# Fitting a nanobody to a Nitrospirales SET domain-containing protein

This site on a SET domain-containing protein from Nitrospirales poses a mixed chemical problem: nonpolar side chains lie among arginines and aspartates, so a binder must cover greasy surface while accommodating charges. All structures and outcomes here are computed, not measured.

Target: MEVKPSAIEGRGLFTKVTLRPRQKIGEYEGERITQREGRRRAKSQKWIAIVEVNNGKAIDGAEETTGFRFINHSCTPNTFMRIIGERAEFYALHPIKSGTELTLDYGDSHHNGELPCTCQTPNCRRFI

Starting nanobody: EVQLVESGGGLVQAGGSLRLSCVASGITFINRYMAWYRQPPGNERDWVATIGRGGTYYADSVKGRFTVSRDNAKNTLYLQMNSLEPEDTATYYCWDVYEDIWGQGTLVTVSS

This is the structural model for those sequences.
Amino acid sequence: MEVKPSAIEGRGLFTKVTLRPRQKIGEYEGERITQREGRRRAKSQKWIAIVEVNNGKAIDGAEETTGFRFINHSCTPNTFMRIIGERAEFYALHPIKSGTELTLDYGDSHHNGELPCTCQTPNCRRFI
Amino acid sequence: EVQLVESGGGLVQAGGSLRLSCVASGITFINRYMAWYRQPPGNERDWVATIGRGGTYYADSVKGRFTVSRDNAKNTLYLQMNSLEPEDTATYYCWDVYEDIWGQGTLVTVSS
Repeated sequence: MEVKPSAIEGRGLFTKVTLRPRQKIGEYEGERITQREGRRRAKSQKWIAIVEVNNGKAIDGAEETTGFRFINHSCTPNTFMRIIGERAEFYALHPIKSGTELTLDYGDSHHNGELPCTCQTPNCRRFI
Repeated sequence: EVQLVESGGGLVQAGGSLRLSCVASGITFINRYMAWYRQPPGNERDWVATIGRGGTYYADSVKGRFTVSRDNAKNTLYLQMNSLEPEDTATYYCWDVYEDIWGQGTLVTVSS
């Protein structure tokens, strides 16, 4: 994975290898906190890097080094995210060639399939 | 609970057509990413097609012959298969991206 300038917005996350459909790409890494603590931190952040997971927990990716906080939104994404317990995992939606920017439909990050599409930043999850 | 039920498979001669259906229950279809996979006899499960919010995607081996679609009101995913070849013989599965669940599969056999 590599973080580079993006044609979509700001910086983006790019794959350095060809990815197969359903291939696990990685996980959202960061400080393991409660959802309550995550919401409190989000009030002071210009760019929110917090992902809510199950069991009242969240992951604060402000200092993560894997680059997943830089995945940009696309209405025609090539990745999807699953929340599995207290983990957030990223997968290829279809084949992805080496060098391609990875994208996510931010509306698809909700557990229950309800999808208000109001995200204004790459990492903002205001409805979680 | 989420359930997926495939149907519409059968025996067809090369050059023929079939339409597969996948009926979902326990989920709301709109804006969900869903996919078709197939498992040829003795082989691994291969990706066929994906449908999502912004469009459709196809494996190179089926482009131009297969069309994925859905009816959100009926919670039904479709795969229209035209110009079938013996190499298309497989058990076809639908797959829900978010729940990571599969249906039971429907067998398609294409004879020469």

Numbering is sequential along each chain, rather than by an antibody scheme. Each variant is built on and compared with the running best, and replacements are kept only where stated.

## R53→P

Problem: What does proline do at this CDR2 position?

Solution: Predicted binding is about the same. R53 forms salt bridges with target D105 and D108, while proline makes no lasting contact, so these bridges seem dispensable.

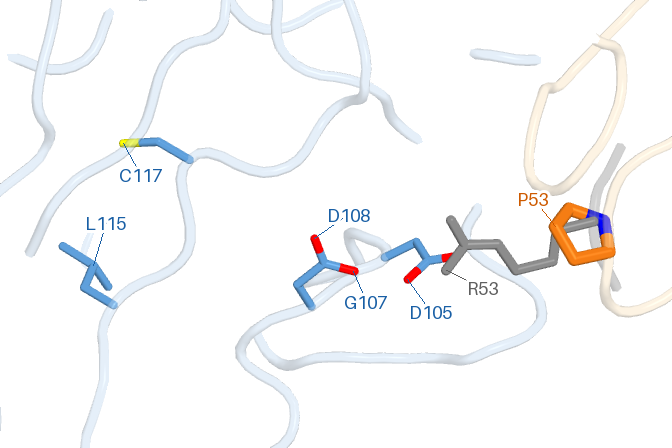
R53→P near target D105 and D108, with the old side chain gray, the new one orange and target residues blue. Dashes in these pictures mark polar contacts in a single prediction; some don't hold up in repeat predictions, and the text doesn't count them.

## Y57→S

Problem: What follows when this CDR2 tyrosine shrinks to serine?

Solution: The model sees little difference. Tyrosine rests against target H94, which serine only grazes, and binder T50 loses contact with target L93. The ring appears unnecessary here.

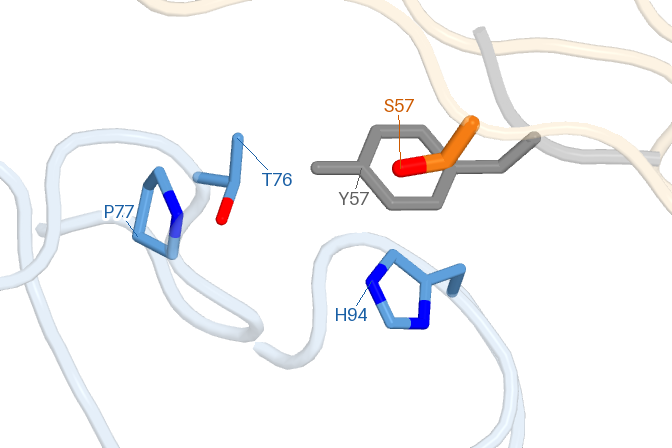
Y57→S beside target T76, P77 and H94.

## D100→Q

Problem: How does a neutral amide compare with this CDR3 acid?

Solution: It is expected to help, and Q100 joins the running best. Salt bridges to target R22 and R82 give way to a hydrogen bond with R82, against which the side chain still lies. A longer, neutral group may cost less to withdraw from water.

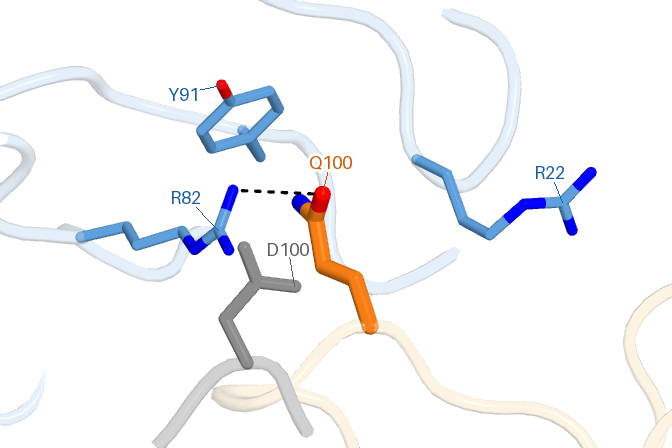
D100→Q with target R22, R82 and Y91.

## Y98→L

Problem: What if leucine replaces this CDR3 tyrosine?

Solution: The variant is less likely to bind, by the model. Y98 leans on target R82 and hydrogen-bonds to it through the binder backbone, whereas leucine hardly reaches it. The flat ring may help position that backbone.

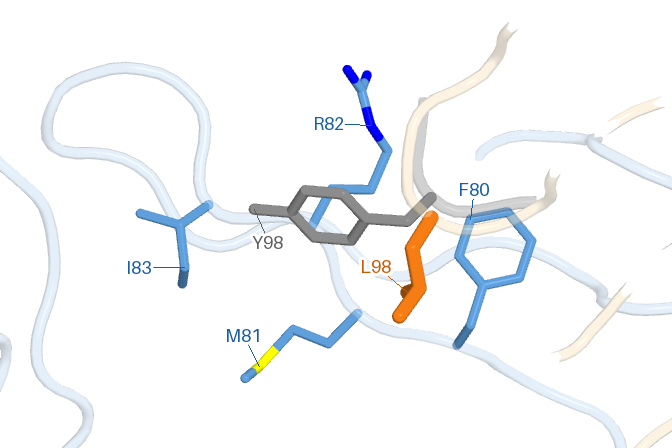
Y98→L near target F80, R82 and I83.

## G54→R

Problem: What comes of exchanging this CDR2 glycine for arginine?

Solution: Expected binding hardly moves. Glycine skims target C75 and T76, while arginine lies against C75 and R125. Repulsion from R125 may offset the added contact.

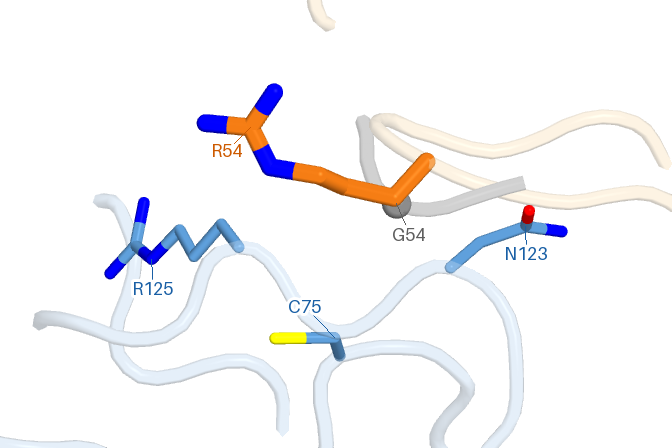
G54→R with target C75, N123 and R125.

## W95→F

Problem: How does a smaller aromatic fare at this CDR3 position?

Solution: It is expected to hurt greatly. Either ring contacts target R22, but binder Y33 loses its hydrogen bond to target D105 and binder V97 leaves target L93. Tryptophan's bulk may support the surrounding interface.

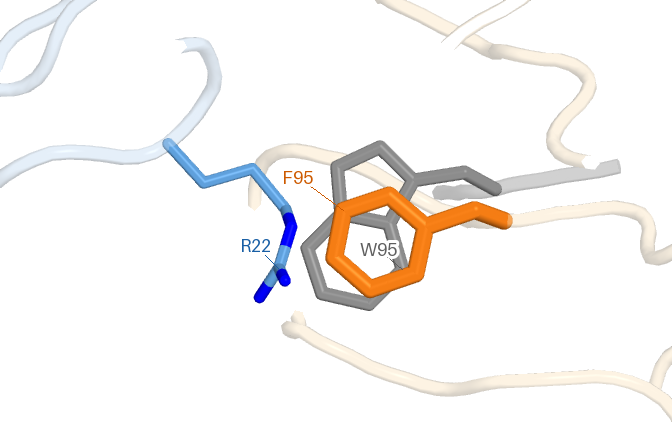
W95→F beside target R22.

## Y33→I

Problem: What happens with isoleucine at this CDR1 position?

Solution: Binding becomes far less likely, by the model. Tyrosine touches target P77 and L93 and hydrogen-bonds to D105; isoleucine retains only L93. Binder Y57 and V97 also lose contacts, suggesting a wider disturbance.

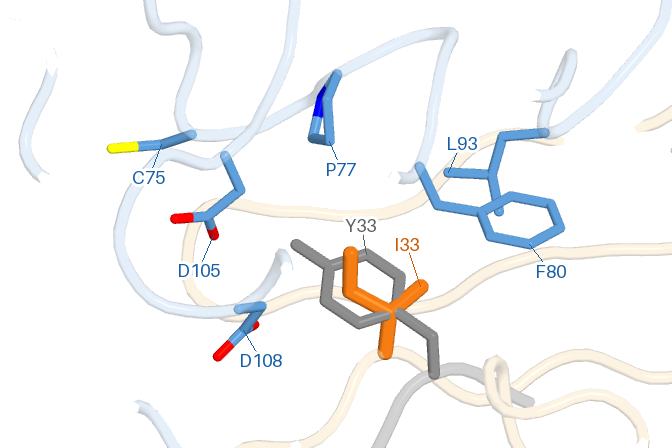
Y33→I among target P77, L93 and D105.

## G55→A/Q100→D

Problem: What results from adding a methyl in CDR2 while restoring the CDR3 acid?

Solution: Together they leave predicted binding about level. Alanine reaches target T76, where glycine had no stable contact. Aspartate trades the hydrogen bond to target R82 for a salt bridge with R22. Opposing effects may cancel, but alanine is not tested alone.

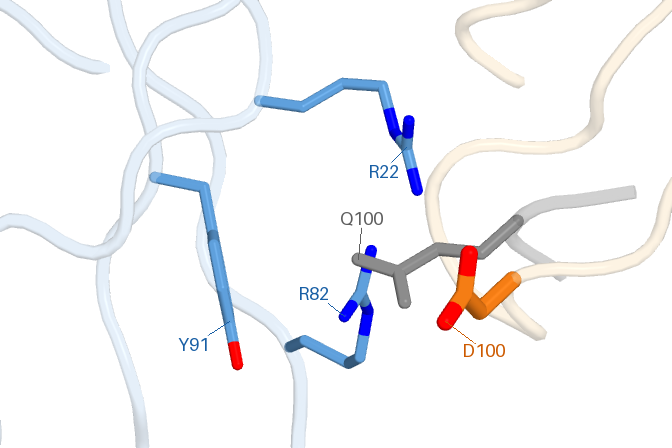
Q100→D near target R22, R82 and Y91.

## Y98→I

Problem: How does a β-branched side chain fare at this CDR3 position?

Solution: The variant is far less likely to bind, by the model. Tyrosine engages target R82, but the isoleucine variant cannot be placed reliably, so its contacts are unknown. As with leucine, hydrophobicity alone seems insufficient.

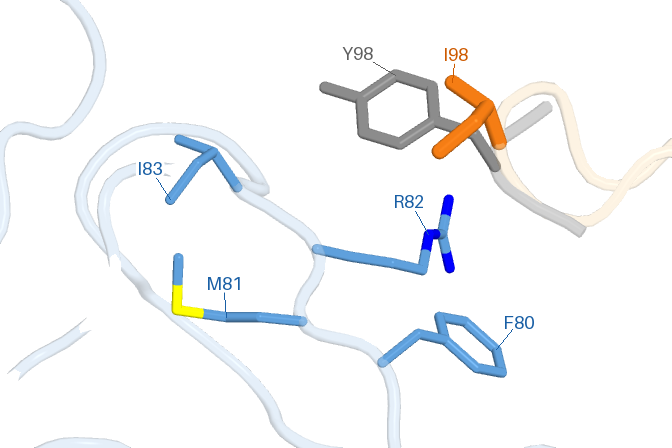
Y98→I with target F80, R82 and I83.

## Y57→S/V97→F

Problem: What if CDR2 loses a ring while CDR3 gains one?

Solution: The pair is expected to help, and both enter the running best. F97 keeps valine's contacts with target F80 and L93 and adds R22. S57 touches target H94 in place of T76 and P77, while binder T50 gains a hydrogen bond to the target's L93 backbone. Serine's earlier neutrality points toward phenylalanine, though this variant cannot separate them.

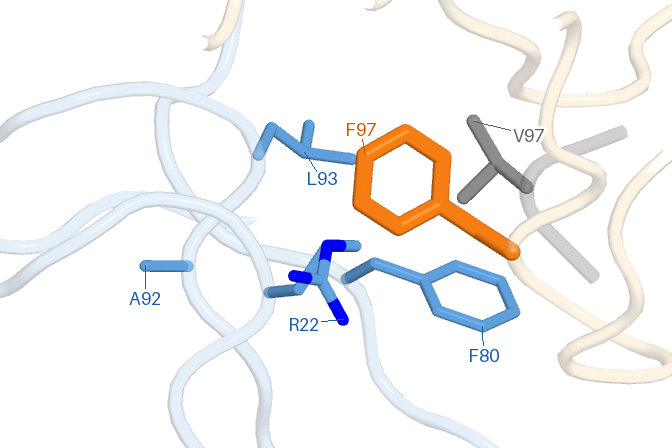
V97→F among target R22, F80 and L93.

## R53→K

Problem: Does the kind of positive side chain matter here in CDR2?

Solution: The prediction is essentially unchanged. Arginine pairs with target D105, lysine with D108. As proline suggested, this position seems tolerant.

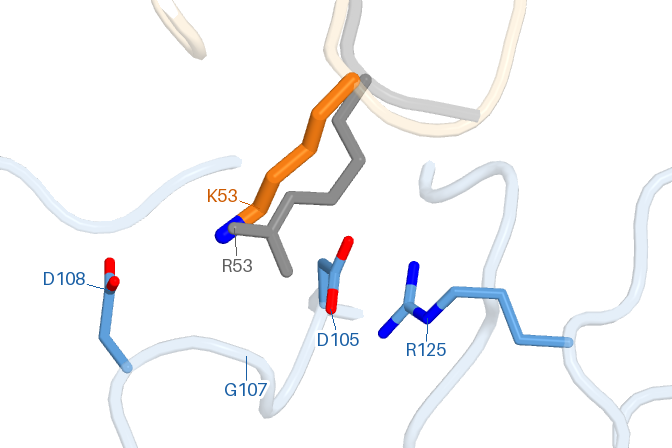
R53→K near target D105, D108 and R125.

## F97→I

Problem: How does isoleucine compare with this CDR3 phenylalanine?

Solution: It is expected to hurt. Phenylalanine spans target R22, F80 and L93, while isoleucine meets only F80, and binder T50 loses its hold on target L93. A broad ring probably suits the neighboring arginine and nonpolar surfaces better.

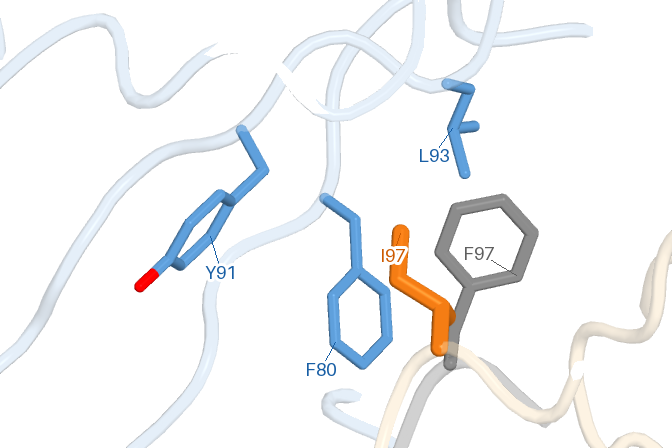
F97→I near target F80, Y91 and L93, with the old binder laid onto the new pose.

## G52→T

Problem: What does threonine do in place of this CDR2 glycine?

Solution: The variant is more likely to bind, by the model, and becomes the running best. Glycine has no persistent contact, and threonine only brushes target P77 and L93. It may fill a small gap or steady the loop, but such faint contacts explain little.

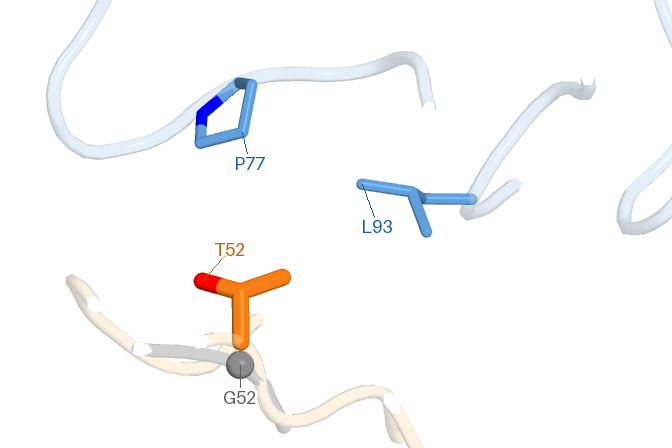
G52→T beside target P77 and L93.

## G54→I

Problem: What is the effect of nonpolar bulk at this CDR2 position?

Solution: Modelled binding stays about the same. A hydrogen bond from glycine's backbone to target N123 is exchanged for contact with C75, perhaps an even trade.

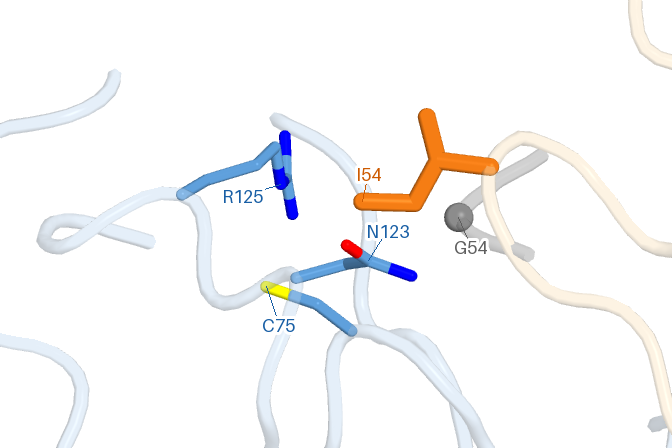
G54→I with target C75, N123 and R125.

## T52→I

Problem: What if this CDR2 threonine becomes isoleucine?

Solution: The replacement is expected to hurt. Isoleucine presses against target T76, P77 and L93, where threonine made only glancing contact. More contact is not always favorable: the space may suit something smaller or more polar.

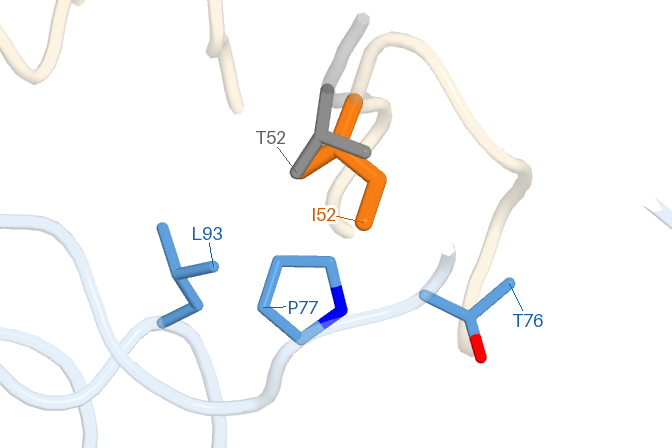
T52→I beside target T76, P77 and L93.

## Y33→K

Problem: How does a positive charge fare at this CDR1 position?

Solution: By the model, binding is far less likely. Tyrosine now lies against target F80 and L93, and no dependable arrangement emerges with lysine. Burying a charge on that nonpolar patch is plausibly costly.

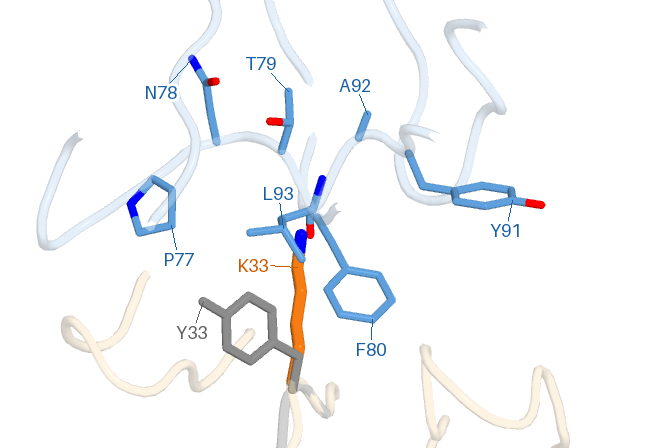
Y33→K near target F80 and L93, with the variant laid onto the earlier design's pose.

## F97→V/Q100→D

Problem: What follows when both CDR3 positions return to their starting residues?

Solution: The combination is expected to hurt. Valine keeps target F80 and L93 and gains a backbone hydrogen bond to R82, but loses R22. Aspartate stays against target R82 but lacks glutamine's hydrogen bond to Y91. Either replacement could contribute.

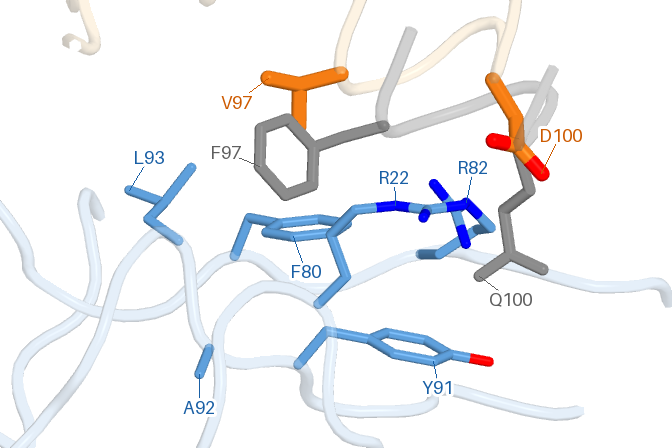
F97→V/Q100→D among target R22, F80, R82, Y91 and L93.

## Y33→T

Problem: What does a small polar residue do at this CDR1 position?

Solution: The variant is more likely to bind, by the model, and becomes the running best. Threonine keeps tyrosine's contact with target F80 but releases L93, against which binder T52 now settles. Binder Y37 also gains target P21. Neighbors may fit better, though the contacts do not explain why similarly branched isoleucine fared so poorly in an earlier background.

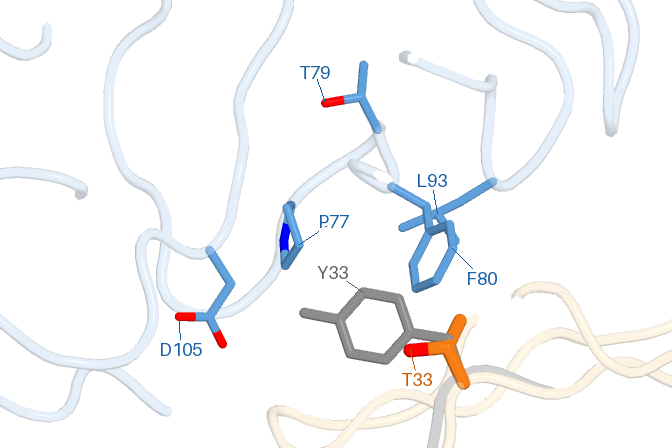
Y33→T near target P77, F80 and L93.

## What this target wants from a binder

The overall best carries Y33→T/G52→T/Y57→S/V97→F/D100→Q and is far more likely to bind than the start, by the model.

Final sequence: EVQLVESGGGLVQAGGSLRLSCVASGITFINRTMAWYRQPPGNERDWVATITRGGTSYADSVKGRFTVSRDNAKNTLYLQMNSLEPEDTATYYCWDFYEQIWGQGTLVTVSS

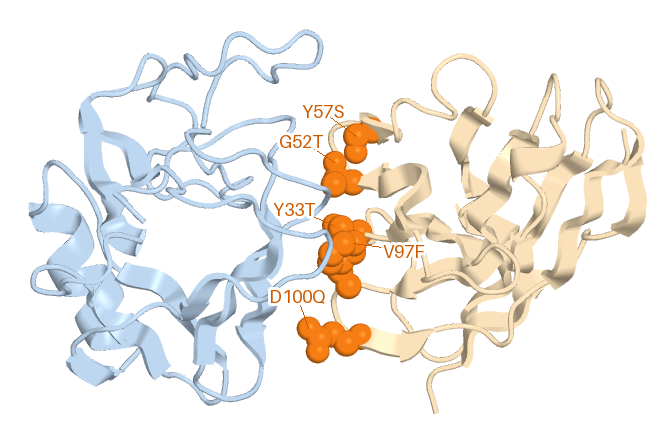
The final complex, with the target pale blue, the binder pale orange and side chains that differ from the start as orange spheres.

The predictions favor an aromatic CDR3: W95 against target R22, F97 across target R22, F80 and L93, and Y98 along target F80 and R82. At binder position 100, they prefer glutamine, hydrogen-bonded to target R82 and Y91, over aspartate. Small, polar threonines suit binder positions 33 and 52, beside target F80 and L93 respectively.

Binder framework residues Y37, W47 and W102 together cover target P21, R22, H94 and P95, and binder T50 hydrogen-bonds to the target's L93 backbone, but replacements there are untested. Binder positions 53, 54 and 57 appear tolerant.

The predictions disfavor phenylalanine at binder position 95, aliphatic side chains at 97 or 98, isoleucine at 52, and lysine or isoleucine at 33, at least in the backgrounds tried. Extra salt bridges or contacts do not by themselves improve predicted binding.